# Antibody Fv designs against a RelE/ParE family toxin

Target, a type II toxin-antitoxin system RelE/ParE family toxin from Christensenella: MGYKVRLTESARKDLRGIGDYIYFDLKEPETSRDIVQGILDSAEALRETPARHEFIDNKVLAKMGVRKQYYKNYVVFYRIIETALEVQIFAILHMRVDAKAVLIKRLK

Starting Fv: VH: EVQLVESGGGLVQPGGSLRLSCAASGFTFSDYEMHWVRQAPGKGLEWVAGINPGSGKTYYADSVKGRFTISADTSKNTAYLQMNSLRAEDTAVYYCARRGYELGSGLEYWGQGTLVTVSS VL: DIQMTQSPSSLSASVGDRVTITCRASQDILFLLAWYQQKPGKAPKLLISWGDDLESGVPSRFSGSGSGTDFTLTISSLQPEDFATYYCQQDRRLPLTFGQGTKVEIK

The two are predicted to dock like this:
């Protein structure tokens, strides 16, 4: 069974911001492309078994169905929308970011 | 101002060789992938080859593997396409293009194209 | 390889018409689709990246939509300068692949 994987506008902006930071601020253009590619590969892989990955540790967000998947120093946050057979990626954040406020804001 | 200028096209017999050049200016050459895209007369666009000048990584369409070699000279801000064992079906306008640094940005800048005609 | 299929191959429309062109990918490419306009004798020009992100200087009558495998380019009110061939291109994986093109003719 295959799910559709969709990035929200906010998640696309997160990904662009990650790429831009590595490219412009760290001045590592090859690393920027490699990291963005790896994040997208991780996201695409969710098509097959999206429920295999753990819920987020926060109890409120976990009850809202928020799951996470790591790629290197980045975390892909998503929900499974079963009625549409869709994996909705709504945030992509560096692992050091305090994600709670960001995630709560985006789920409304 | 980003500029890409192709040169080196011309008429060649089947089995012959040509080297195309793409002179780049207005950006840090080693930071962007450079790609060749061709268009046969009256036909659509076909990706041919790409290179990351910083890492030296190269990529080829199956239709040209083993016959074409892409390279870059960062000291001259120039990408090259060495085309060997040319066939009639290689007849096309060859464009060089700069790929955006973000995946999904597409091919942001294109040269004017250079015509390669492979004919007896 | 990811094959891109455009529809229609050509169309004729009047100035002011709403024109839609579709592009279908053989595999999920998320949102990583570009649209190009090419006028006779000229290089292609990037119009839209990321499926729906309009490039600077491109008129607002152009818009893109879609994700996954099905994408659409819309010209809301066709103008005489929009006579051209349009190509979609997936930018997800190498080899980069283009649709076969859609020729838009203005009556």

The site is mostly helical, running from R12 to E44, with strand residues V5 and L7 alongside. The heavy chain faces the area around Y23, E30 and R33, while the light chain covers R12, R16, L40, D41 and E44. Binder residues are labelled heavy or light and numbered sequentially along each chain; unlabelled residues are the target's.

Every structure and outcome here is computed, and none is measured. Each design is compared with the baseline, the best design up to that point.

## The heavy and light loops across the helices

Heavy E33→D + heavy L103→D + light L30→Y + light L32→D is predicted to impair binding severely. The model cannot place this design reliably, so its contacts are unknown. Heavy L103 and light L32 originally lie by V36 and L40 respectively, and acids may be costly beside such nonpolar residues.

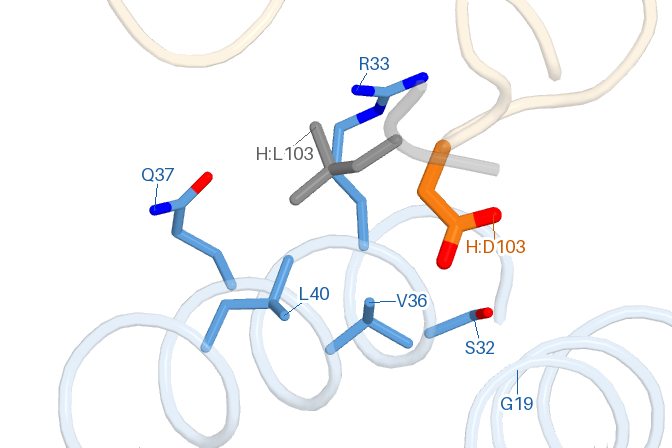
Heavy L103→D is overlaid on the earlier pose near R33, V36 and Q37, with the old side chain gray, the new orange and the target blue. The close-ups each come from a single predicted structure, whose polar contacts are dashed; the discussion ignores those that don't recur across predictions.

Heavy E102→F + light R92→K is expected to be a stronger binder and becomes the baseline. In CDR-H3, heavy 102 gives up a salt bridge to R16, escapes the like charge of D20 and settles against G19, S32 and V36, plausibly a better match. Light K92 retains only the E44 salt bridge, and the pose shifts.

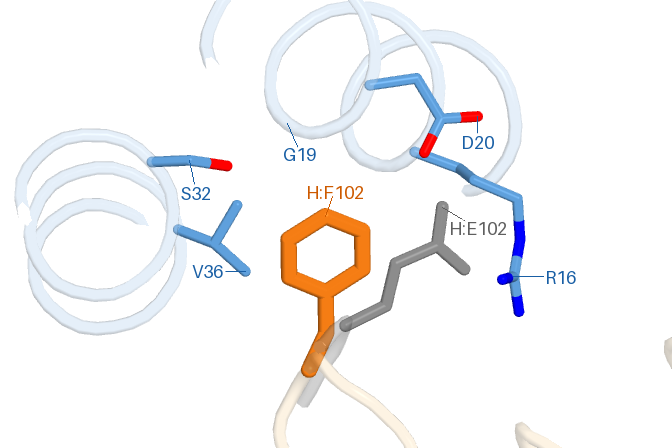
Heavy E102→F is shown with R16, G19, D20, S32 and V36.

Heavy N52→R + light D53→W is predicted to improve binding, and both substitutions carry forward. Light W53 leans against R16 in place of a salt bridge. Heavy 52, previously without a stable contact, now brings a positive charge near R33. These contacts do not readily explain the gain.

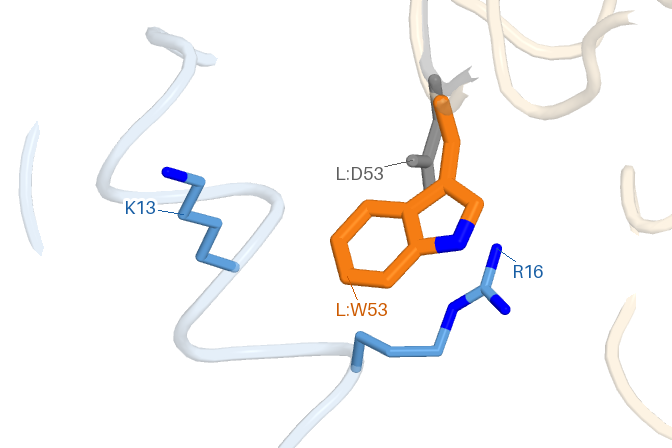
Light D53→W is shown with K13 and R16.

Heavy Y101→R + light L30→F leaves predicted binding about level, so the baseline stays. Heavy R101 forms a salt bridge with D20 but loses the tyrosine's hydrogen bonds to P29, E30 and R33. Light F30 spreads over V5, L7, L40, A43 and E44, so gains and losses may cancel.

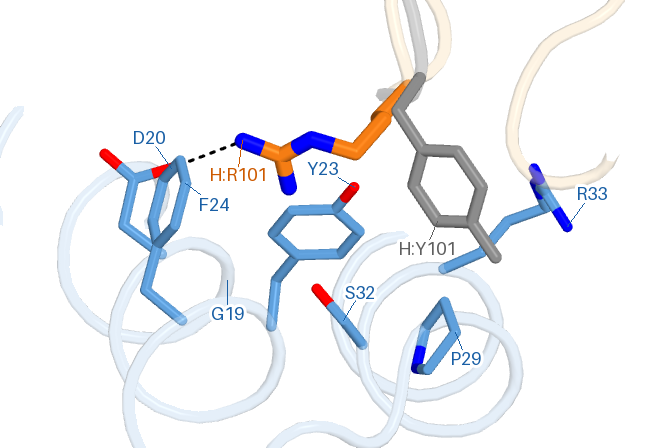
Heavy Y101→R is shown with D20, Y23, P29 and R33.

## The light chain around L7 and L40

Light F31→L + light D52→E is expected to be a much weaker binder. Light E52 preserves the salt bridge to R12. In CDR-L1, light L31 still meets L7 and R12 but no longer reaches L40, suggesting that leucine fills this space less well.

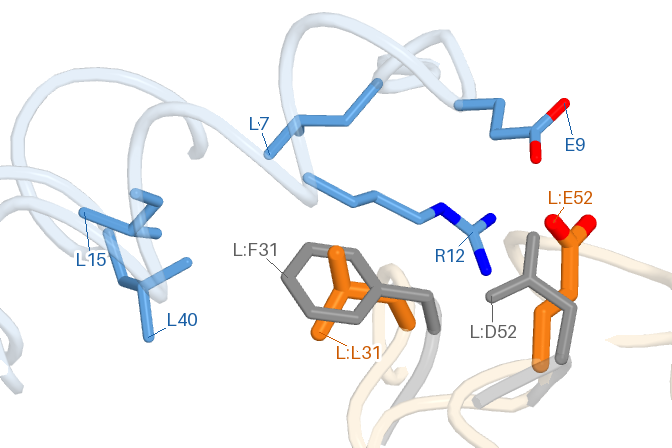
Light F31→L + light D52→E is shown with L7, R12 and L40.

For heavy Y32→D + light F31→L, the predicted effect is negative. Heavy D32 maintains the hydrogen bond to Y23, while light L31 again loses L40. Heavy Y101 also moves away from P29, so the cause may be shared.

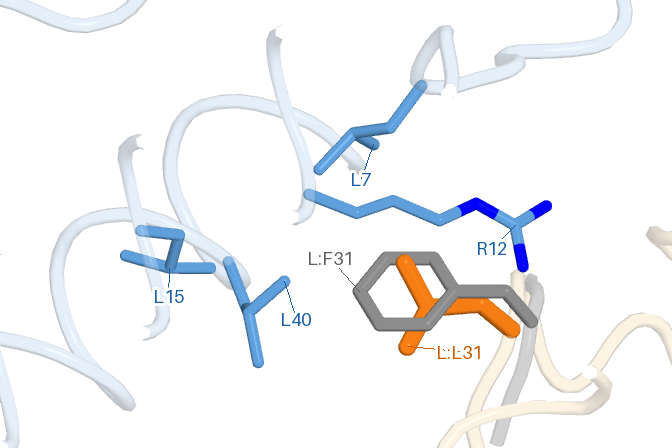
Light F31→L is shown with L7, R12, L15 and L40.

Heavy L103→W + light D28→N + light F31→Y + light D52→T is predicted to impair binding greatly. Heavy W103 covers V36, Q37 and L40, and light Y31 trades L40 for R6 and a hydrogen bond to the L7 backbone. Light 28 and light 52 exchange salt bridges (R47, R12) for hydrogen bonds (E44, R12). The pose shifts, and no single cause stands out.

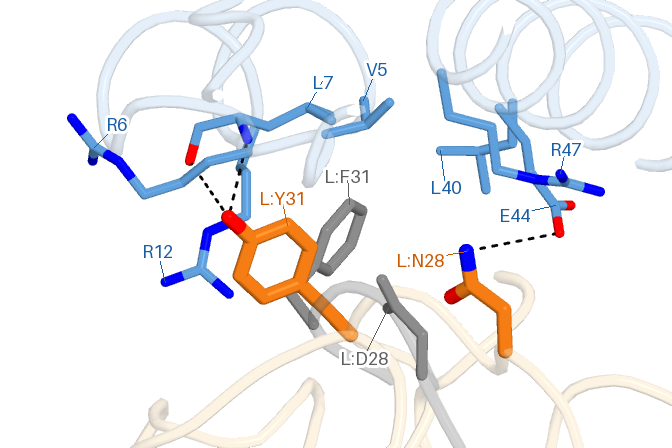
Light F31→Y + light D28→N is shown with L7, R12, L40, E44 and R47.

Heavy L103→I + light L30→F + light W53→D + light K92→R is predicted to improve binding and becomes the baseline. In a shifted pose, heavy I103 rests against V36 and L40, and light F30 covers V5, L7, L40 and E44. Restored light R92 engages Q37, L40, D41 and E44, while restored light D53 has no consistent partner. Heavy R52 gains a salt bridge to D34. Fuller nonpolar coverage and better charge pairing probably both contribute.

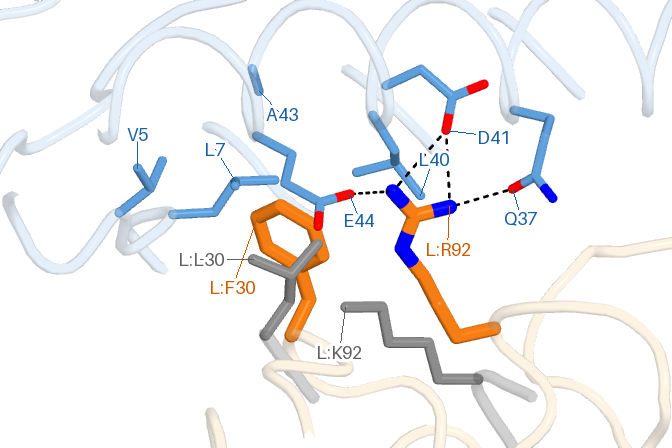
Light L30→F + light K92→R is shown with V5, L7, Q37, L40, D41 and E44.

## The area around R33 and the light-chain flank

For heavy F102→L + heavy I103→P, the predicted effect is positive, and both substitutions are kept. Heavy L102 leaves R16, stays against G19 and hydrogen-bonds to R33 through its backbone. Heavy P103 lies along R33, V36 and Q37, where proline may steady the loop. Heavy R52 adds a salt bridge to E30.

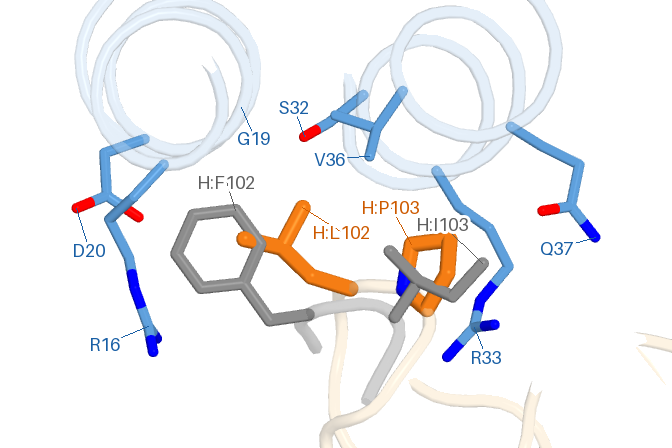
Heavy F102→L + heavy I103→P is shown with G19, R33, V36 and Q37.

Heavy R52→L + heavy S55→T is expected to be a weaker binder. Heavy L52 still touches E30 but cannot form salt bridges with it or D34, and heavy T55 loses the serine's hydrogen bonds to E30. This acidic patch appears to need polar partners in CDR-H2.

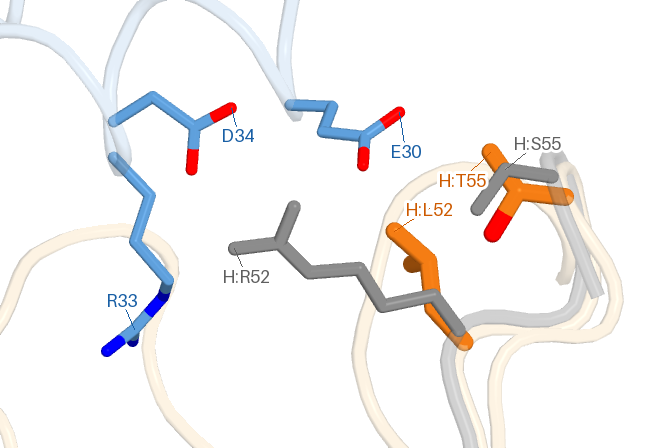
Heavy R52→L + heavy S55→T is shown with E30, R33 and D34.

Heavy R52→L + light F31→L has a strongly negative predicted effect. The E30 and D34 salt bridges disappear again, and light L31 keeps L7 but loses R12. Weakening separate parts of the interface together may explain the size of the drop.

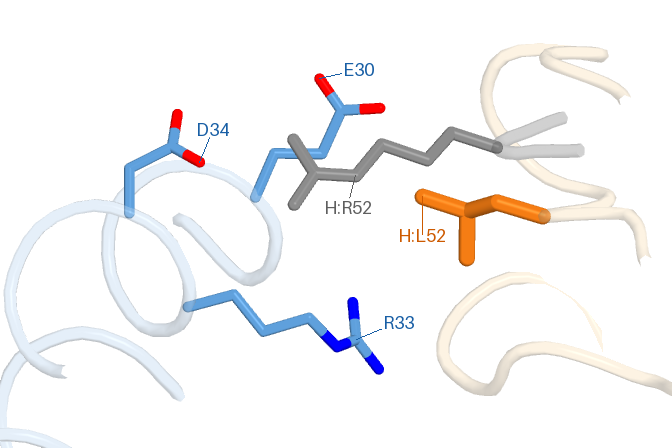
Heavy R52→L is shown with E30, R33 and D34.

Light F30→L + light R92→N makes little predicted difference and is not adopted. Light L30 loses L7 and A43, while light N92 retains hydrogen bonding to Q37 without the D41 and E44 salt bridges. Heavy P103 and light F31 pick up L40, which may compensate.

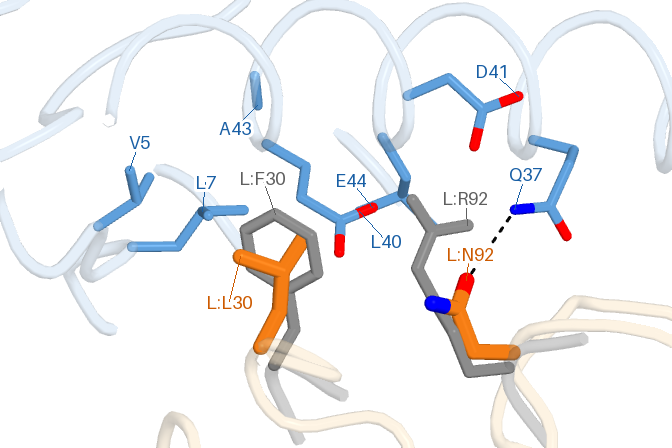
Light F30→L + light R92→N is shown with L7, Q37, L40, D41 and E44.

Heavy R52→N + light R92→V is expected to be a far weaker binder. Heavy N52 only grazes E30, and light V92 holds Q37 through its backbone alone. Both lose their salt bridges, as does heavy E33 with R33. Since the previous design tolerates losing light R92, the cost may lie at heavy 52 or in valine's lack of a polar group.

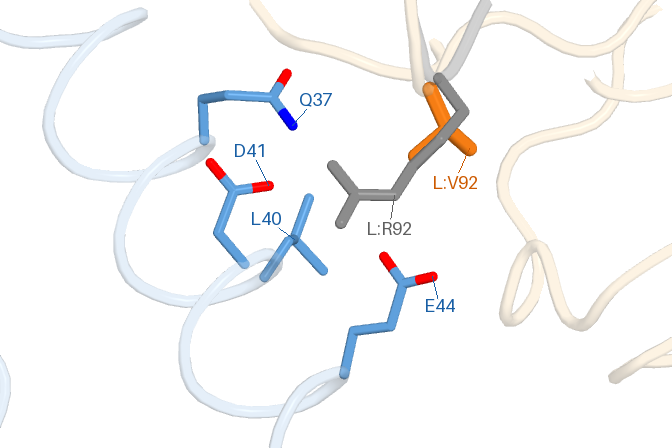
Light R92→V is shown with Q37, L40, D41 and E44.

Heavy G100→I + heavy P103→L is predicted to impair binding. Heavy L103 meets the same residues as proline. Heavy I100 touches Y23 but loses the backbone hydrogen bond to R33, and heavy Y101 lets go of D20, suggesting a less suitable loop shape.

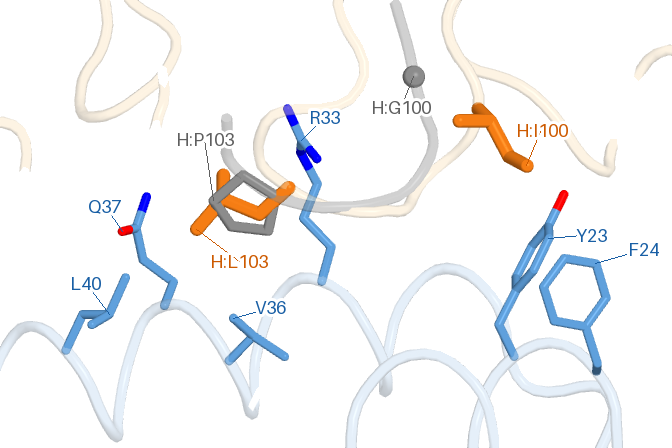
Heavy P103→L + heavy G100→I is shown with Y23, R33, V36 and Q37.

With heavy Y32→F + light D28→N, predicted binding is essentially unchanged, and the baseline stands. Removing the heavy Y32 hydroxyl ends its hydrogen bond to Y23, while light N28 gains one to the V5 backbone. These changes may be minor or may offset each other.

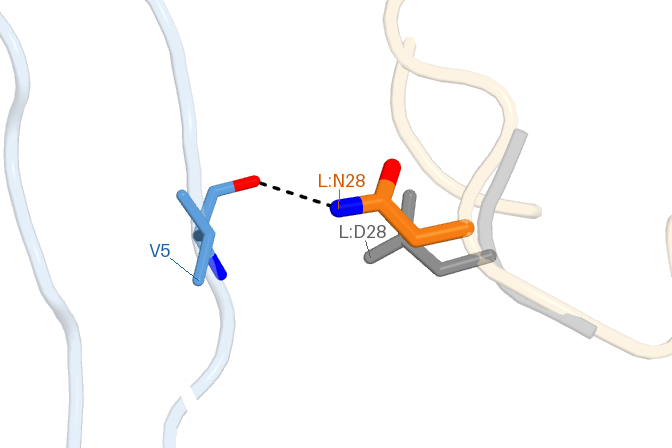
Light D28→N is shown with V5.

For heavy G100→P + light F31→M, the predicted effect is sharply negative. Heavy P100 loses the backbone bond to R33, perhaps because proline restricts a conformation that glycine allows. Light M31 keeps L7 but exchanges R12 for R6, and heavy R52 loses its D34 salt bridge.

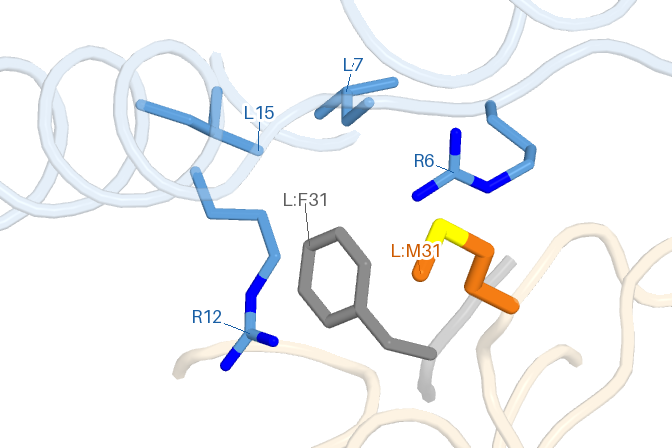
Light F31→M is shown with R6, L7, R12 and L15.

Heavy R52→Y + heavy P103→D is expected to be a much weaker binder. Heavy Y52 rests against E30 with no charge to pair with it or D34. Heavy D103 loses V36 and only brushes R33 and Q37, consistent with this spot preferring a nonpolar side chain.

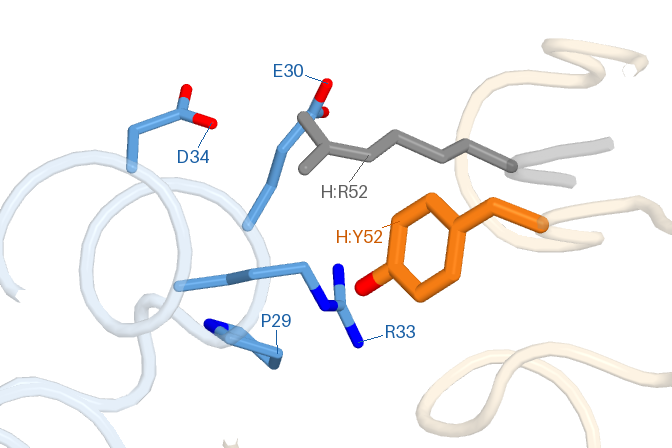
Heavy R52→Y is shown with E30, R33 and D34.

Light F31→L + light R93→H is predicted to impair binding heavily. Light L31 loses L7, and in CDR-L3 light H93 replaces salt bridges to D41 and E44 with a hydrogen bond to E44. Neighboring light R92 also releases Q37, so both loops probably contribute.

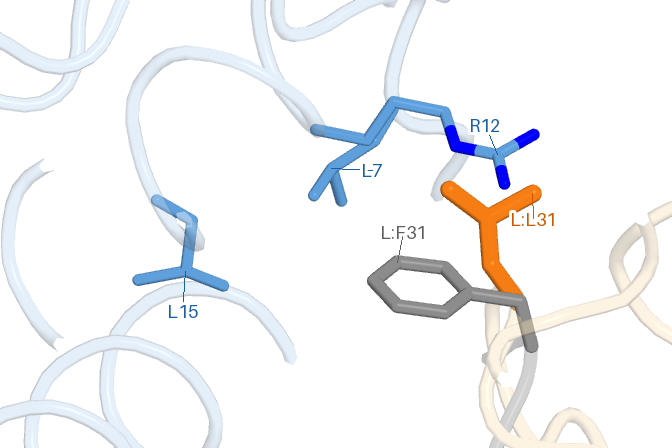
Light F31→L is shown with L7, R12 and L15.

## The best design and the target's preferences

The best design differs from the start by heavy N52→R + heavy E102→L + heavy L103→P + light L30→F. It is expected to be a far stronger binder, and its interface is modelled with confidence.

Its sequence: VH: EVQLVESGGGLVQPGGSLRLSCAASGFTFSDYEMHWVRQAPGKGLEWVAGIRPGSGKTYYADSVKGRFTISADTSKNTAYLQMNSLRAEDTAVYYCARRGYLPGSGLEYWGQGTLVTVSS VL: DIQMTQSPSSLSASVGDRVTITCRASQDIFFLLAWYQQKPGKAPKLLISWGDDLESGVPSRFSGSGSGTDFTLTISSLQPEDFATYYCQQDRRLPLTFGQGTKVEIK

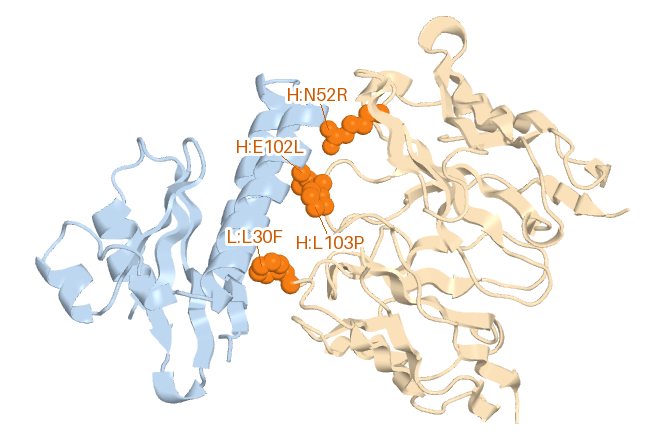
The final complex has the target in pale blue, the binder in pale orange and side chains changed from the start as orange spheres.

No substitution is tested alone, so these preferences are inferences. On the heavy chain, the predictions favor arginine at heavy 52 for E30 and D34, supported by heavy S55. Around R33, they favor heavy E33 and a CDR-H3 with glycine at heavy 100, a nonpolar residue at heavy 102 and a compact nonpolar one, such as proline, at heavy 103.

On the light chain, they favor phenylalanine at light 31 against L7 and R12, since every design replacing it fares worse. Light 30 suits phenylalanine or leucine over V5 and L40. Light D52 and light D53 complement R12 and R16, and light R93 complements D41 and E44, while light 92 accepts arginine, lysine or asparagine.

The predictions argue against aspartate at heavy 103, replacing the glycine at heavy 100, and removing the positive charge at heavy 52.